Shaping a minibinder for an ASCH domain protein

A tryptophan set in a loop is the most distinctive residue of this site on the target, an ASCH domain-containing protein from Enterobacteriaceae. All structures and binding outcomes here are computer predictions, not measurements.

Target sequence: MSDLKSYWQDKYPSAFCWSFGDSPELADELAALVVAGKKRGTCGSLASYQQELLPVTPGAYHIVLDGKGKAVCVIRTLALRLIRFNEMNAELAALEGEGDLSLAYWQSAHQAFFEREGTWAPDMELVYEEFAVIEVA

Starting binder: GKKIKKLKFNMTEDHRKRLQKLIDDLGLGDIIDVSGMDDDELTDLLQYLYDNYPFAYYRVVQFLANNGVIPGQKRR

Predicted structure:
Amino acid sequence: MSDLKSYWQDKYPSAFCWSFGDSPELADELAALVVAGKKRGTCGSLASYQQELLPVTPGAYHIVLDGKGKAVCVIRTLALRLIRFNEMNAELAALEGEGDLSLAYWQSAHQAFFEREGTWAPDMELVYEEFAVIEVA
Amino acid sequence: GKKIKKLKFNMTEDHRKRLQKLIDDLGLGDIIDVSGMDDDELTDLLQYLYDNYPFAYYRVVQFLANNGVIPGQKRR
């Protein structure tokens, strides 16, 4: 039997492989939250989404990689929202599964993330994705 | 439309052979030969596919991203 990444690529032939975050450490951390059932939301800057080579669509499958490139789960996009950073609410922040699940934690972590990306502004537009976990390793 | 910015391709020769086979299977092998293409030419290829063959564009970008040849999108 081929490795799990190859197995899932065969089973979900339309899926893309990628990892969360902007470092191997963050990729490990965020993927673990998905596998643990704590993370069911994710977002990125609208600017980054507009640079994406392929469109993000509801119903698309994704194979999530950890910080070493190992496949750890399959997720499926359920919904996409355009929302401004300063319009984020407690429910959507909690769905991202980080820290104490608070909006304040979400704001601090995501401001730092977008500052590293070079896109930070308090009214920046985000694409927020809700997803379901389909399989775990 | 969309203007694809210059990309860096972490392309091995194995990736290149497999990419060519995908292109052949898509029916475009008579007009597209990826042997010897540099990063600028590969970027131009993606733009050409985006503009003229959207299904092939999708398949080619999926192949490249899934094999780590091009960077994936950043999400937190």

That tryptophan is the target's W18. The 76-residue binder lays its tail beside it and rests its third helix against the target's F16, L53 and L54. Each step changes the running best, initially the starting binder. Changed positions always belong to the binder, and the residues they contact to the target.

1. Q: What follows from N to V at position 66 and R to Y at position 75? N66 hydrogen-bonds to K5 and the backbone of A15 and C17, while R75 touches W18 and Y49 and forms a salt bridge with E129. A: Computed binding holds level, and neither change is kept. V66 meets C17, and Y75 lies along T42, C43 and G44, so new packing may offset the lost polar bonds.

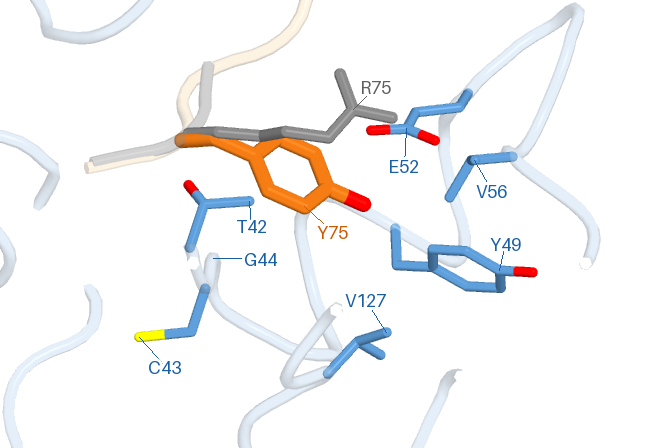
R to Y at position 75 near target T42, C43 and Y49, with the old side chain gray, the new one orange and target residues blue. These views use one predicted model apiece and draw its polar contacts as dashes; the discussion ignores those that don't recur across predictions.

2. Q: What about N to I at position 66 with K to L at position 74? N66 bonds to the target's backbone, and K74 only grazes G44, S48, F113 and E117. A: Computed binding goes down, so the starting binder stays. No reliable bound structure emerges, leaving the cause unclear.

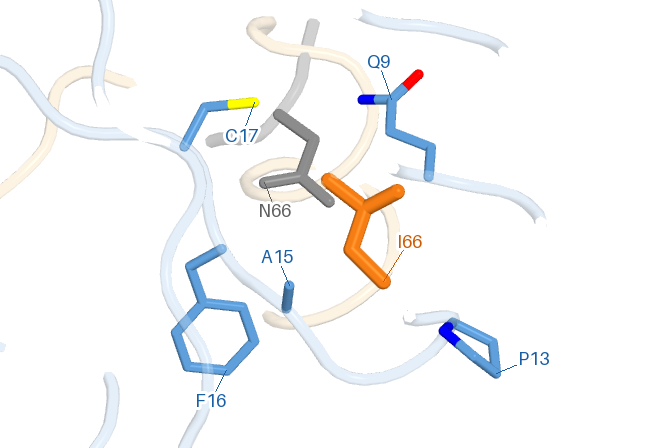
N to I at position 66, near target A15, F16 and C17.

3. Q: How do Y to L at position 57 and Q to L at position 62 fare? Y57 contacts L53 and L54, and Q62 touches F16 while bonding to the backbone of P13, S14 and A15. A: Computed binding goes up, and both changes enter the running best. L57 just brushes L54, while L62 rests on S14 and F16. Leucine may suit the F16 ring better than a polar amide does, though either change could be responsible.

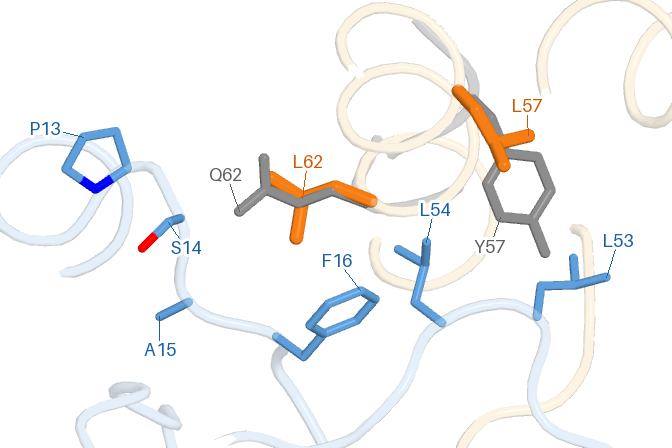
Q to L at position 62 and Y to L at position 57, with target S14, F16, L53 and L54.

4. Q: What comes of L to R at position 62 and R to M at position 75? L62 touches S14 and F16, and R75 engages W18, Y49 and E129. A: Computed binding hardly moves, and the running best stands. R62 still reaches F16 and bonds to the P13 backbone, while M75 lies against W18 and T42 through G44. Both long side chains probably preserve enough packing.

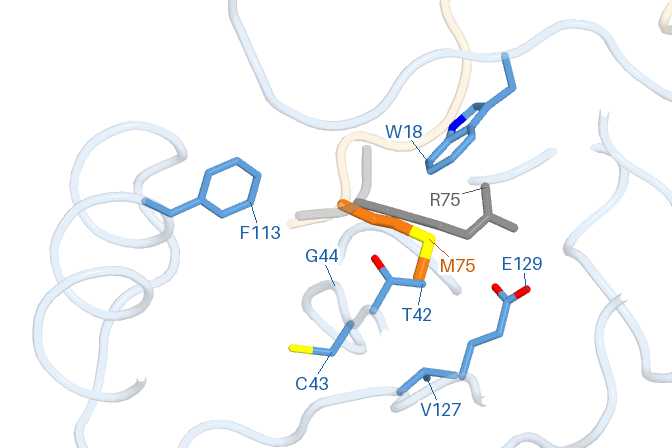
R to M at position 75, among target W18, T42, C43 and E129.

5. Q: What happens with K to R at position 74 and R to P at position 76? K74 makes only glancing contact. R76 sits among L26, A109, H110 and F113, pairs with E98, and bonds through its backbone to K39, T42 and C43. A: Computed binding goes down sharply, and both changes are dropped. The binder cannot be placed with confidence. Proline lacks a backbone NH and might disrupt the tail's hydrogen bonding, but its effect is not isolated.

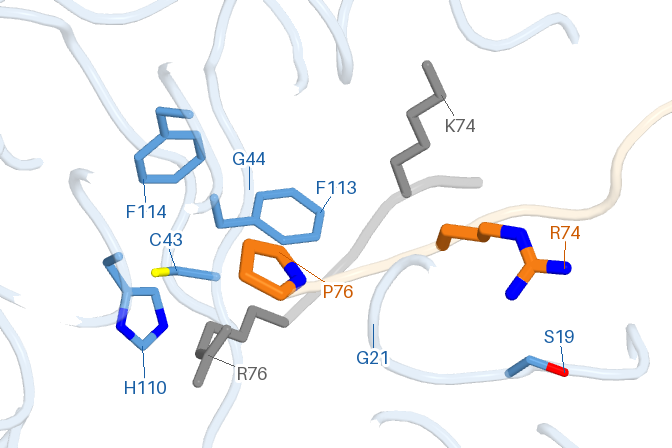
R to P at position 76 and K to R at position 74, near target G21, C43, H110 and F113.

6. Q: What does Q to R at position 73 do? Q73 leans on E52. A: Computed binding goes up, and R73 is carried forward. It forms a salt bridge with E52, hydrogen-bonds to the target's H62 and reaches F16 and W18. A longer, positive side chain appears to suit this acidic and aromatic patch.

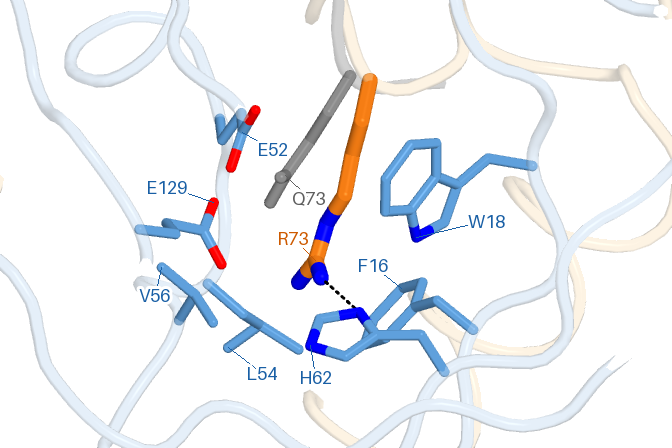
Q to R at position 73, with target F16, W18, E52 and H62.

7. Q: What about R to T at position 75 with R to I at position 76? R75 touches W18, C43 and Y49 and pairs with E52 and E129, while R76 pairs with E98 in the pocket by F113. A: Computed binding goes down, and both arginines stay. T75 bonds to T42, and I76 touches L30, H110 and F113. The lost salt bridges may matter, including one between the binder's R73 and E52, though R73 finds E129 instead.

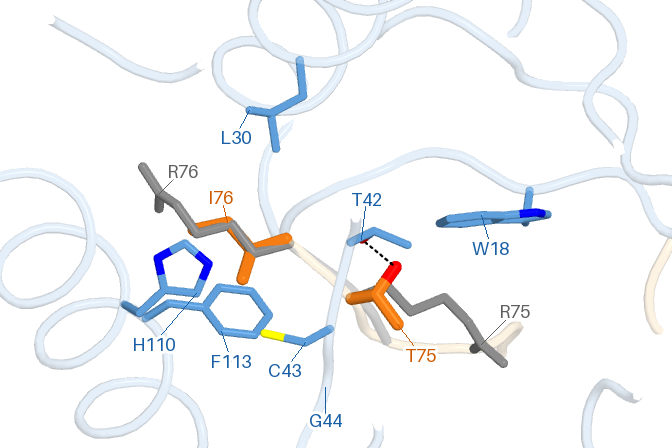
R to I at position 76 and R to T at position 75, near target W18, T42, H110 and F113.

8. Q: How does R to F at position 76 fare? R76 pairs with E98 but also lies near the target's positive R116. A: Computed binding is about the same, so R76 remains. F76 contacts L26, L30, E98, A109, H110 and F113, with the backbone still bonded. Nonpolar packing seems able to replace the salt bridge.

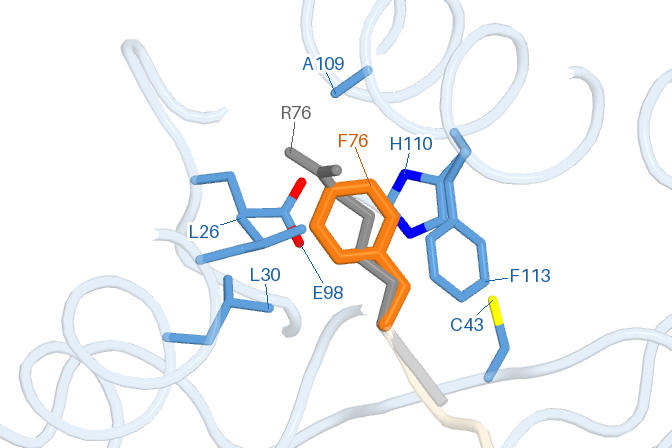
R to F at position 76, among target L26, L30, E98 and F113.

9. Q: What follows from Y to L at position 58 and R to S at position 76? Y58 bonds to the S14 backbone and touches F16 and L54, while R76 spans its pocket. A: Computed binding goes down steeply, and neither is kept. L58 retains only L54. S76 bonds to E96 and H110 but no longer reaches L26, A109 or E98. Lost bulk at either position could explain the fall.

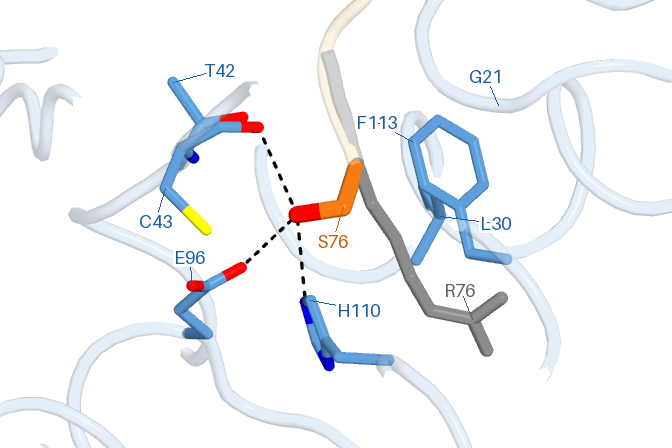
R to S at position 76, near target C43, E96, H110 and F113.

10. Q: What happens with R to A at position 73 and R to Q at position 76? R73 contacts F16, W18, E52 and H62, and R76 pairs with E98. A: The pair is discarded, as computed binding goes far down. A73 touches only E52, Q76 makes a hydrogen bond to E98 in place of the salt bridge, and the binder's helix loses packing against F16. Removing positive charges beside glutamates probably contributes.

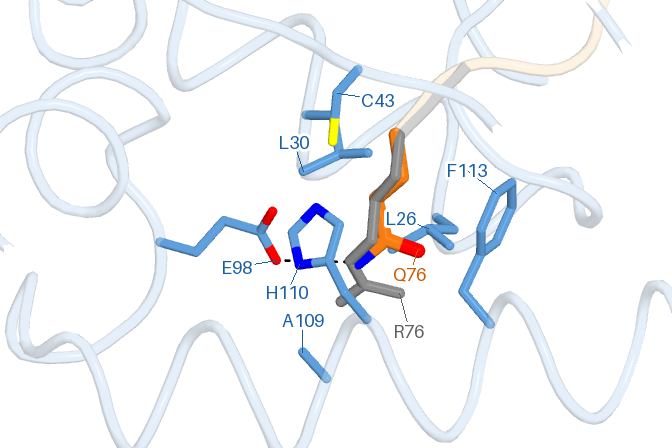
R to Q at position 76, with target L30, E98, H110 and F113.

11. Q: What comes of K to R at position 2 and R to E at position 76? K2 touches L53 and bonds to the E52 backbone, while R76 pairs with E98. A: Computed binding goes down, leaving the running best as it was. R2 repeats the lysine's contacts. E76 fits the pocket but brings a negative charge close to E98, making repulsion the likelier cause.

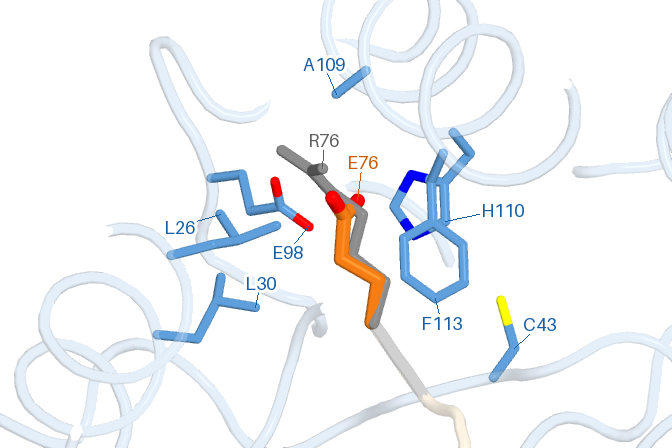
R to E at position 76, among target L26, E98, H110 and F113.

12. Q: What does R to I at position 76 do alone? R76 contacts L26, E98, A109, H110 and F113. A: Computed binding stays level, and the change is not adopted. I76 keeps the backbone bonds and nestles against C43, H110 and F113. This points to threonine at position 75 as the liability in step 7, at least alongside I76.

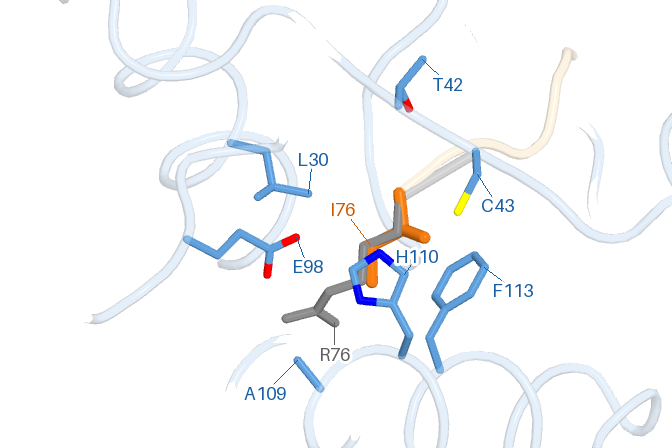
R to I at position 76, near target C43, H110 and F113.

13. Q: How do A to K at position 65 and G to Q at position 72 fare? A65 touches F16, and G72 has no lasting contact. A: Computed binding goes up, and both join the running best. K65 keeps F16 and adds a salt bridge to E52, while Q72 meets W18 and bonds to the C17 backbone. The binder's R73 leaves F16 and W18 and moves its salt bridge from E52 to E129. The gain may come from either new side chain or from this rearrangement.

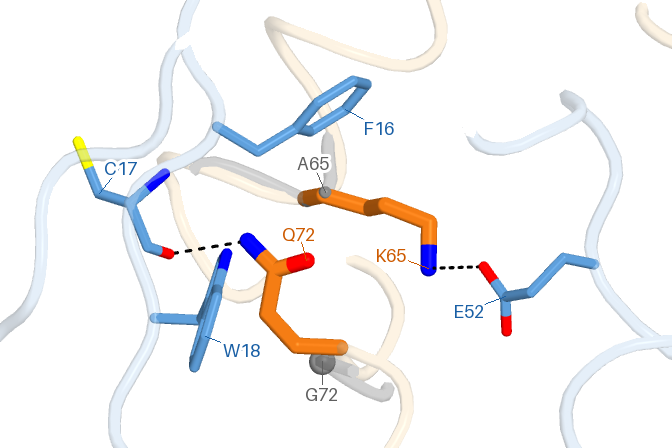
A to K at position 65 and G to Q at position 72, with target F16, C17, W18 and E52.

14. Q: What about I to F at position 4 with L to M at position 62? I4 rests on L53, and L62 on S14 and F16. A: Computed binding goes down by a wide margin, and both are rejected. F4 still meets L53, and M62 keeps its partners and adds P13. The contacts do not explain the loss.

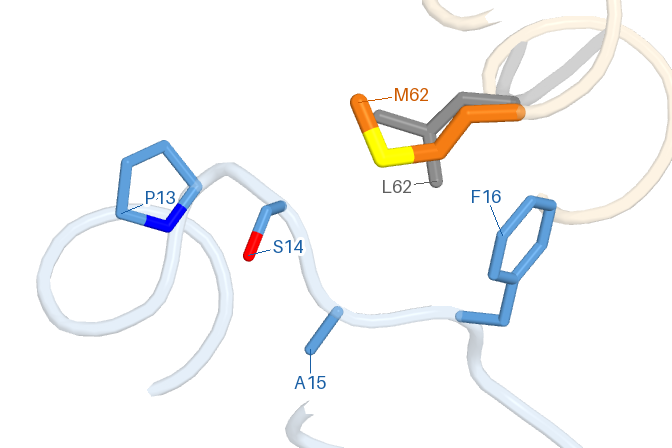
L to M at position 62, beside target P13, S14, A15 and F16.

15. Q: What follows from D to S at position 38 and R to A at position 73? D38 has no stable partner, while R73 touches S48, Y49 and E52 and pairs with E129. A: Computed binding goes down, so neither is retained. S38 also lacks a partner, and A73 loses Y49 and E129, which suggests that the missing arginine is responsible.

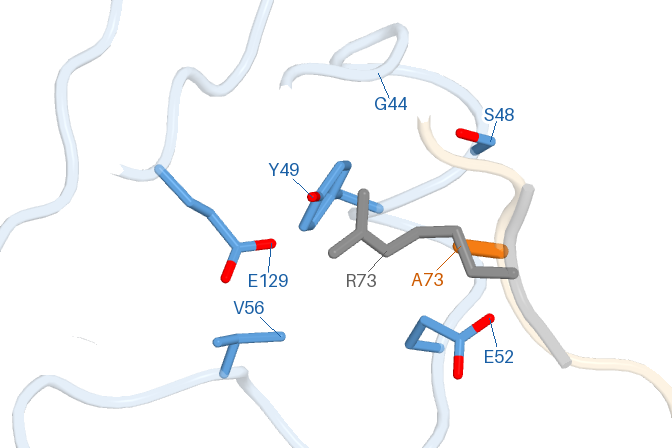
R to A at position 73, near target S48, Y49, E52 and E129.

16. Q: What does Y to W at position 58 do? Y58 lies against S14, F16 and L54 and bonds to the S14 backbone. A: The tyrosine stays, because computed binding goes down. W58 touches S14 and L54 but loses the hydrogen bond and F16. Tyrosine's shape and hydroxyl seem to matter more than ring size.

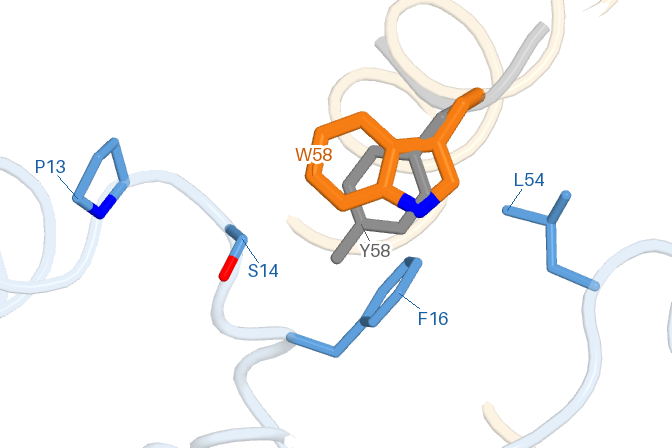
Y to W at position 58, with target S14, F16 and L54.

17. Q: What happens with R to Q at position 59 and L to Q at position 62? R59 makes no persistent contact, and L62 touches S14 and F16. A: Computed binding goes down, and the pair is set aside. Q59 stays free of steady contacts. Q62 regains its bonds to the backbone of P13 through A15, but the binder's V61 loses F16. As in step 3, packing around F16 may be worth more than those bonds, though position 59 could contribute.

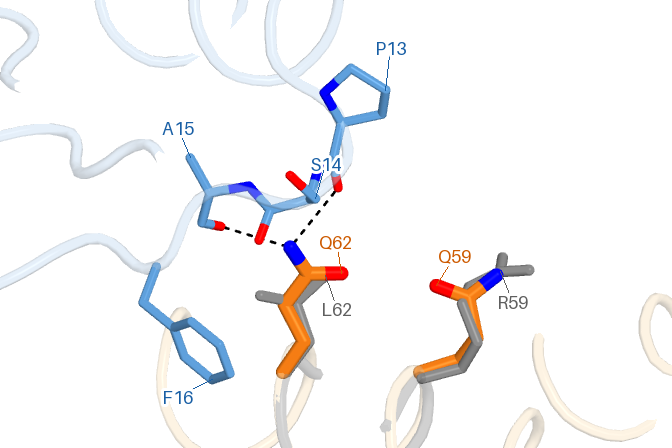
L to Q at position 62 and R to Q at position 59, near target P13, S14, A15 and F16.

The overall best is the design from step 13, carrying L57, L62, K65, Q72 and R73. Its computed binding is far above that of the starting binder, and its interface is predicted with confidence.

Final binder: GKKIKKLKFNMTEDHRKRLQKLIDDLGLGDIIDVSGMDDDELTDLLQYLYDNYPFALYRVVLFLKNNGVIPQRKRR

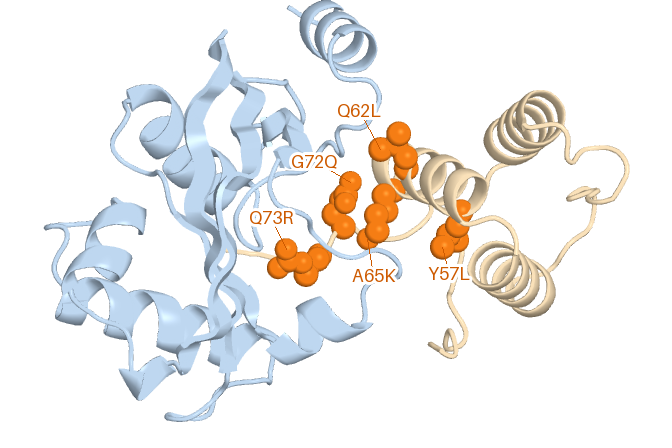
The final complex, with the target pale blue, the binder pale orange and side chains that differ from the start as orange spheres.

On the binder's third helix, the predictions favor a mostly nonpolar face against the target's F16, L53 and L54, built from L57, Y58, V61 and L62. The binder's Y58 and N66 add hydrogen bonds to the target's backbone. Near the start of the tail, K65 and Q72 are favored as a pair, reaching the target's E52 and W18.

In the tail, the predictions favor arginine at position 73, near the target's E52 and E129. Positions 75 and 76 bond through their backbones to the target's G21 and C43. Position 75 seems to prefer a large side chain: arginine, or methionine or tyrosine, each tolerated alongside another change. Position 76 accepts arginine, phenylalanine or isoleucine.

The predictions argue against tryptophan at position 58. From paired changes, and so less firmly, they also argue against leucine at 58, alanine at 73, threonine at 75, and proline, serine, glutamine or glutamate at 76. The binder combinations F4 with M62, I66 with L74, and Q59 with Q62 are likewise disfavored.